Designing a minibinder against HupE

The target is the hydrogenase accessory protein HupE from Gammaproteobacteria.

Target sequence: MSTGLSQIGVRVVDAKTGNVPLLLTEIRHAVERLLDSGETHVIDLLALPLAPGEDKRIEQALGRGEASARVDALGPSEFQETAFAGVWLVTHFNAAGEIVGRFVEIAPVPEILQAPEADIRDGLRRLADALSGVNDAQ

Starting binder: GMSYKEEILERLEELADIILRLKSEGGVSVEIWVFFGEDDSVLFYIYLYDKDGDSESDKLPFPPDDDVDDIVKRLREAILELFEKLRAKKARR

All structures, and the effect of every change, are inferred from computed predictions rather than measured.

The starting binder is the first parent. What happens on changing its Glu6 to Asp, Leu9 to Ile, Glu56 to Arg and Arg93 to His?

Result: The mutant is predicted to diminish binding sharply and is dropped. In the parent's first helix, Glu6 grazes target Met1 and Leu9 rests on target Leu5. Binder Glu56 lies near the like-charged target Glu39, and Arg93 pairs with target Asp36. The mutant cannot be placed reliably, and no single change can be blamed.

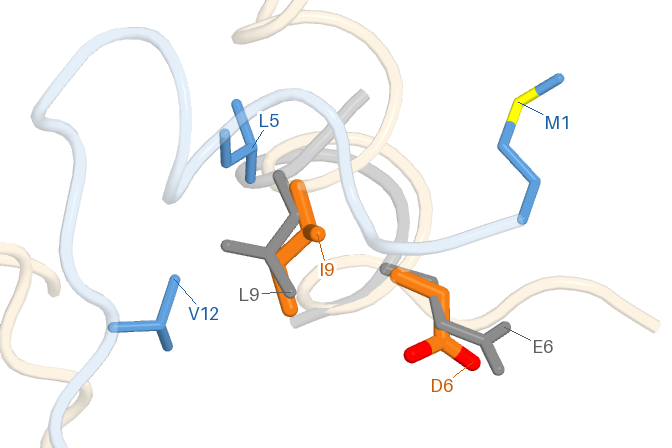
Leu9 to Ile and Glu6 to Asp, with old side chains gray, new ones orange, and target Met1, Leu5 and Val12 blue. These views use one predicted model apiece and draw its polar contacts as dashes; the discussion ignores those that don't recur across predictions.

What does changing Gly37 to Met in a binder loop do?

Result: It is predicted to diminish binding, so Gly37 stays. Glycine has no steady partner, whereas methionine reaches target Ala15. Nearby, binder Phe35 trades target Pro49 for Leu22, a shift that may cost more than the added contacts supply in this parent.

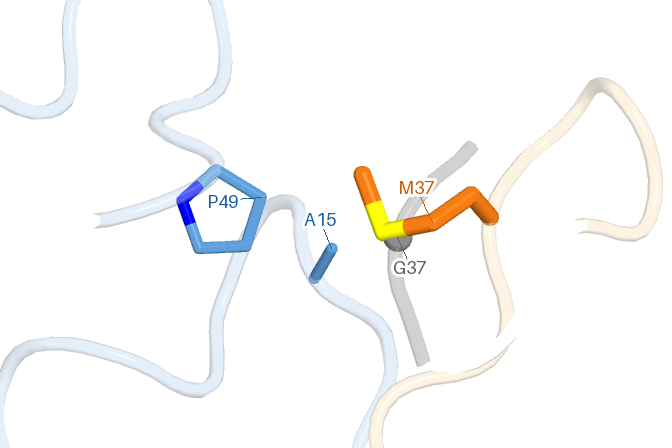
Gly37 to Met, with target Ala15 and Pro49.

How does Phe35 to Leu, in the binder's first strand, fare?

Result: Predicted binding is greatly diminished, and the parent stands. Phe35 lies against target Val13, Gly18, Asn19 and Pro49. Branched leucine may fit this site poorly, but the mutant's complex is too uncertain to show how.

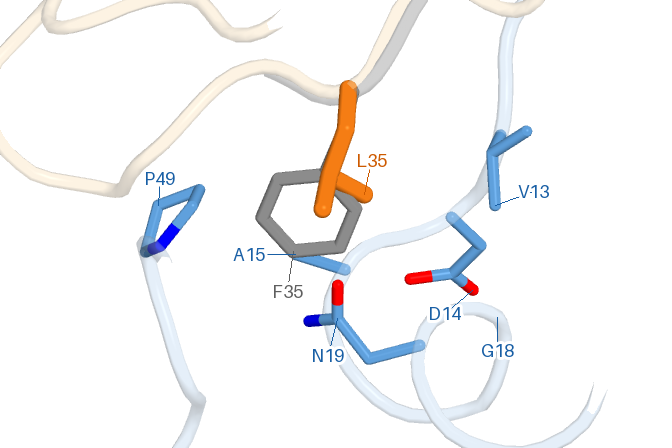
Phe35 to Leu, among target Val13, Gly18, Asn19 and Pro49.

What about Tyr47 to Phe in the binder's second strand?

Result: This change is predicted to diminish binding severely and is discarded. Tyr47 leans on target His29 and hydrogen bonds to target Glu32. Phenylalanine lacks only the hydroxyl, yet no dependable complex emerges, suggesting that a polar group suits this spot.

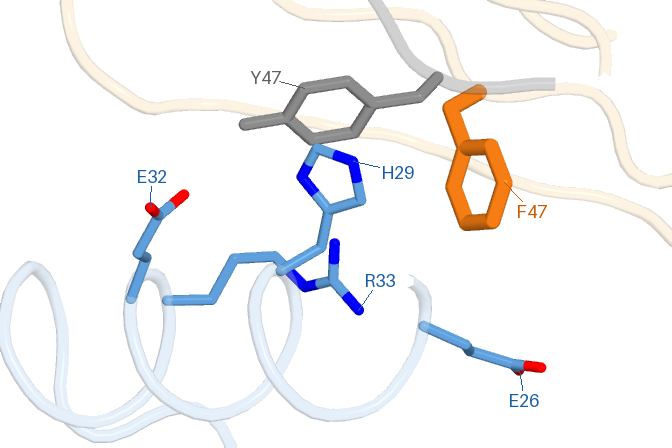
Tyr47 to Phe, near target His29, Glu32 and Arg33.

What if the binder combines Glu31 to Arg, Ile32 to Val, Tyr47 to Phe and Arg93 to Lys?

Result: Expected binding is again much diminished, and nothing is kept. The parent's Glu31 forms a salt bridge with target Arg11, while Ile32 touches target Val10 and makes backbone hydrogen bonds to target Gly9 and Arg11. The mutant's placement is uncertain. Reversing the charge could add repulsion, but Tyr47 to Phe already causes a large predicted loss alone.

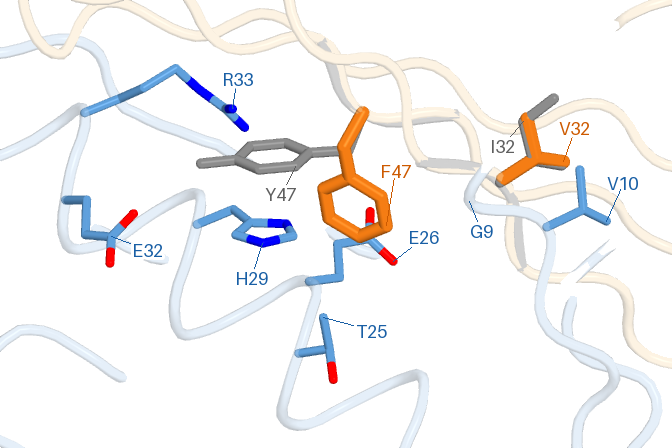
Ile32 to Val and Tyr47 to Phe, laid onto the parent's pose near target Gly9, Val10, His29 and Glu32.

How does the binder respond to Ser57 to Met in its third strand?

Result: Methionine is predicted to diminish binding, so serine remains. A hydrogen bond to target Arg33 gives way to packing against target Glu26 and His29, and binder Tyr45 loses its hydrogen bond to that histidine. Although binder Glu56 gains a salt bridge to target Arg33, the longer, nonpolar side chain probably disturbs this polar patch.

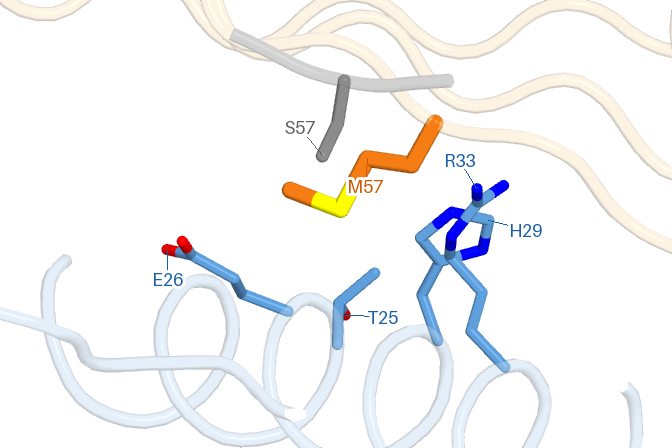
Ser57 to Met, with target Thr25, Glu26, His29 and Arg33.

What follows from Val30 to Ile in the binder's first strand?

Result: Predicted binding is about the same, and Val30 is retained. Both side chains only brush target Ile8 and Gly9, so the extra carbon apparently finds little to grip.

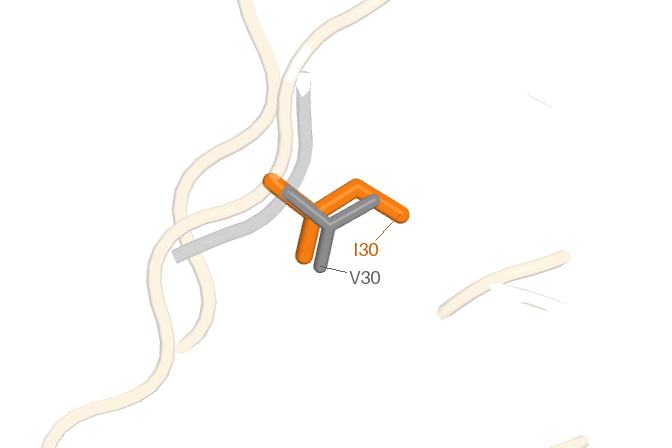
Val30 to Ile, with no target residue close enough to draw.

How do binder Leu9 to Trp, Tyr47 to Asn and Lys89 to Asn act together?

Result: They are predicted to diminish binding greatly and are set aside. The replaced side chains contact target Leu5, His29 and Glu32, and Lys89, in the second helix, forms a salt bridge with target Glu39. Losing a ring and a charge could matter, but without a reliable complex the cause stays open.

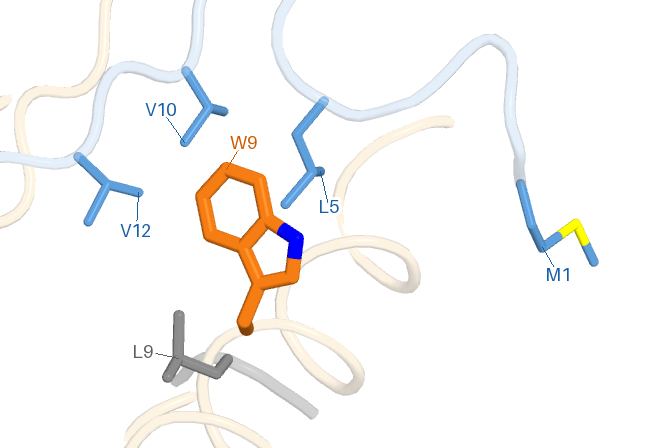
Leu9 to Trp, near target Met1, Leu5, Val10 and Val12.

What happens on changing binder Phe35 to Ala?

Result: Alanine is predicted to boost binding, and this mutant becomes the parent. Ala35 only skims target Val13, Gly18, Asn19 and Leu22, but binder Leu43 now meets target Leu22 and Leu48, and binder Lys59 also reaches Leu48. Perhaps a very small side chain lets the sheet settle in a way that neither phenylalanine nor leucine allows. Binder Tyr47 loses its hydrogen bond to target Glu32, so that particular bond seems dispensable here.

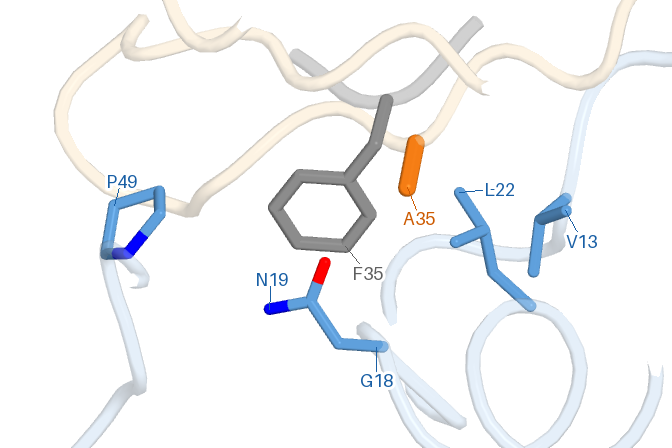
Phe35 to Ala, with target Val13, Gly18, Asn19, Leu22 and Pro49.

What does Leu12 to Tyr do in the binder's first helix?

Result: It leaves predicted binding essentially unchanged and is not adopted. Tyrosine presses against target Leu5 and Val10, which leucine hardly reaches. However, binder Leu9 and Glu13 lose target Leu5, and binder Ala16 loses target Ile8, so gains and losses may cancel.

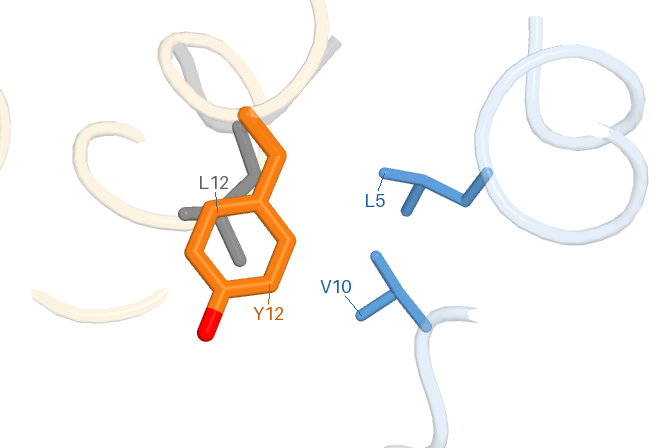
Leu12 to Tyr, beside target Leu5 and Val10.

And what of binder Leu12 to Gly?

Result: Little difference in binding is expected, and Leu12 stays. Glycine makes only glancing contact with target Leu5 and Ile8, while binder Pro61 gains target Pro49. With both large and tiny residues tolerated, this side chain appears to contribute little overall.

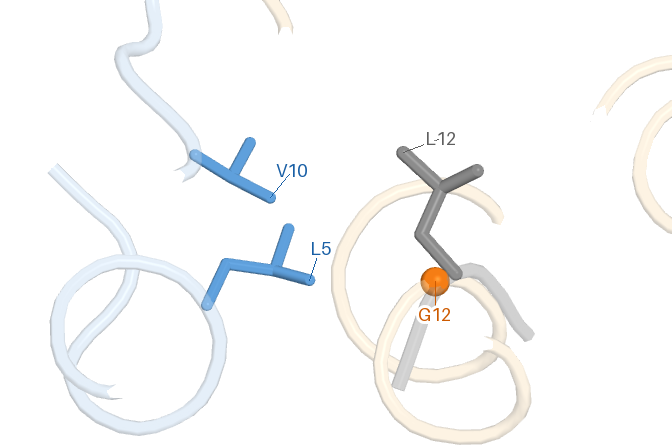
Leu12 to Gly, beside target Leu5 and Val10.

What comes of changing binder Ile19 to Val, Val30 to Leu, Glu31 to Lys and Ile32 to Ala?

Result: This set is predicted to diminish binding sharply, leaving the parent in place. No trustworthy complex is found. Shortening Ile19 and Ile32 may loosen their hold on target Ile8 and Val10 respectively, and Lys31 could repel target Arg11, but these effects cannot be separated.

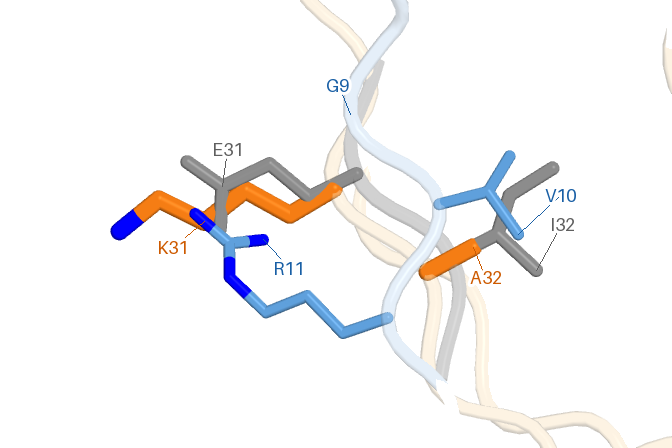
Ile32 to Ala and Glu31 to Lys, laid onto the parent's pose beside target Gly9, Val10 and Arg11.

How does Trp33 to Leu, in the binder's first strand, fare?

Result: A boost in binding is predicted, and Leu33 is carried forward. Leucine keeps tryptophan's contacts with target Arg11, Leu22 and Thr25 but gives up Val13 and His29. Binder Glu31 also loses its salt bridge to target Arg11. These losses do not explain the gain, though a smaller hydrophobic side chain may fit more comfortably.

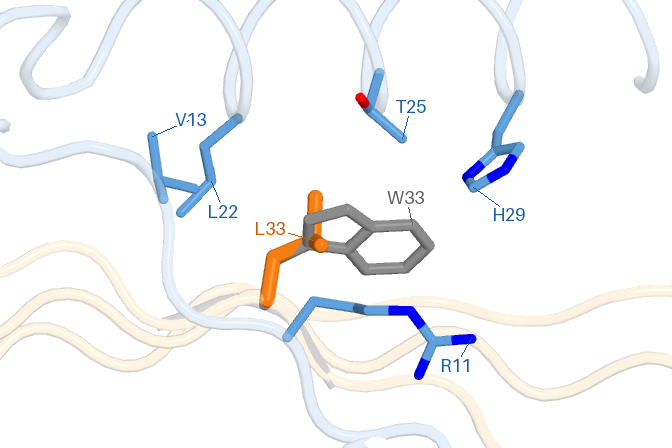
Trp33 to Leu, among target Arg11, Val13, Leu22, Thr25 and His29.

What if the binder takes Leu43 to Pro, Tyr49 to Lys, Lys59 to Arg and Pro61 to Tyr?

Result: Together they are predicted to boost binding, and all four enter the parent. In the second strand, Pro43 keeps target Leu22 and swaps Leu48 for Asn19, while position 49 still has no steady partner. In the third, Arg59 preserves the salt bridge to target Glu26. Where Pro61 merely grazes target Pro49, Tyr61 covers both it and Leu48 and hydrogen bonds to target Asn19. A ring bearing a hydroxyl plausibly suits that mixed surface, but credit belongs to the group.

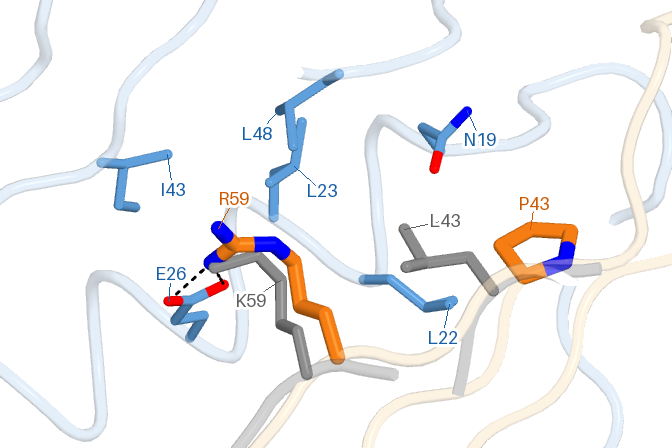
Lys59 to Arg and Leu43 to Pro, with target Asn19, Leu22, Glu26 and Leu48.

How do binder Gly37 to Met, Tyr47 to His and Val68 to Pro behave in combination?

Result: The mutant is predicted to boost binding and replaces the parent. His47 keeps a ring against target His29 and adds a hydrogen bond to it, while position 68, in the second helix, has no steady contact before or after. Met37 now rests on target Gly18. Binder Asp39 loses a hydrogen bond to target Asn19 but escapes the like charge of target Glu54. Methionine was unfavorable alone, so either its setting now suits it or the other changes outweigh it.

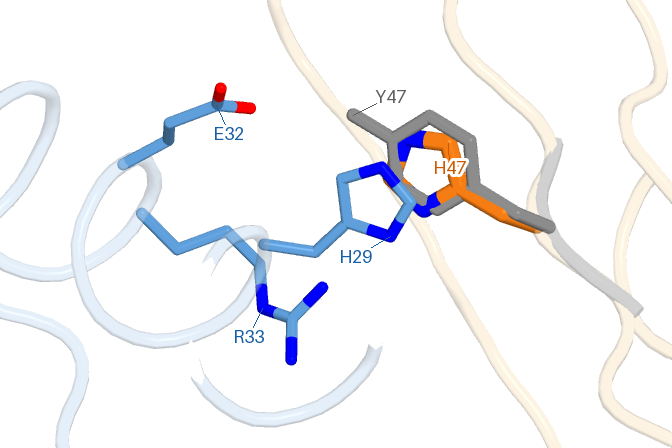
Tyr47 to His, with target His29, Glu32 and Arg33.

What does binder Leu9 to Gln do?

Result: Predicted binding holds about level, and Leu9 stays. Both side chains lie against target Leu5, suggesting that this contact tolerates a polar tip.

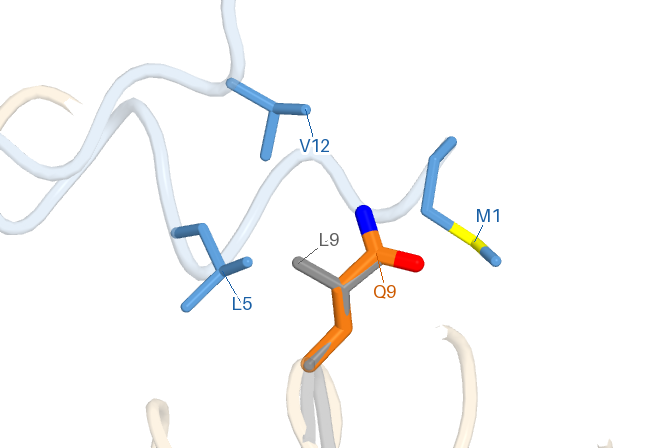
Leu9 to Gln, near target Met1, Leu5 and Val12.

The best design is therefore the current parent, carrying Leu33, Ala35, Met37, Pro43, His47, Lys49, Arg59, Tyr61 and Pro68. These changes are predicted to boost binding greatly over the start, and the interface is modelled with confidence.

Final binder: GMSYKEEILERLEELADIILRLKSEGGVSVEILVAFMEDDSVPFYIHLKDKDGDSESDRLYFPPDDDPDDIVKRLREAILELFEKLRAKKARR

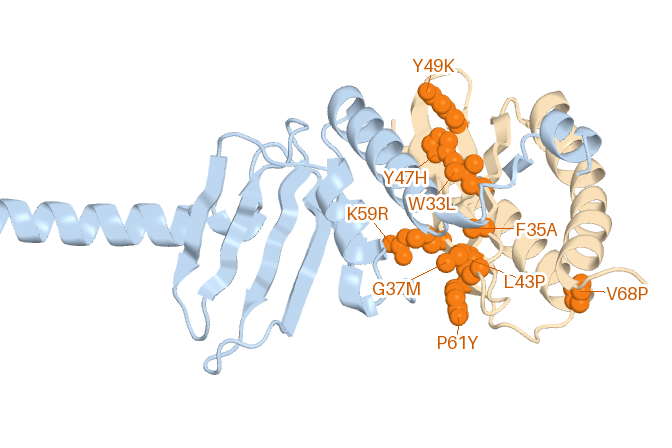
The final complex, with the target pale blue, the binder pale orange and side chains that differ from the start as orange spheres.

The predictions favor a binder whose first strand pairs with target Gly9, Arg11 and Val13 through the backbone of Ile32 and Val34. Along that strand, the clearest preferences are leucine over tryptophan at 33 and alanine at 35. The binder's first helix covers target Leu5 and Ile8, with some freedom at positions 9 and 12.

Against the target's helix, the favored design offers polar rings at 45 and 47 for His29, serine at 55 for Arg33 and a positive charge at 59 for Glu26. Binder Pro43 meets target Leu22, Tyr61 meets target Pro49, and Lys89 pairs with target Glu39, though these were tested only in groups. The predictions argue against leucine at binder position 35, phenylalanine at 47 and methionine at 57, and, less conclusively, against a positive charge at 31 combined with a smaller side chain at 32.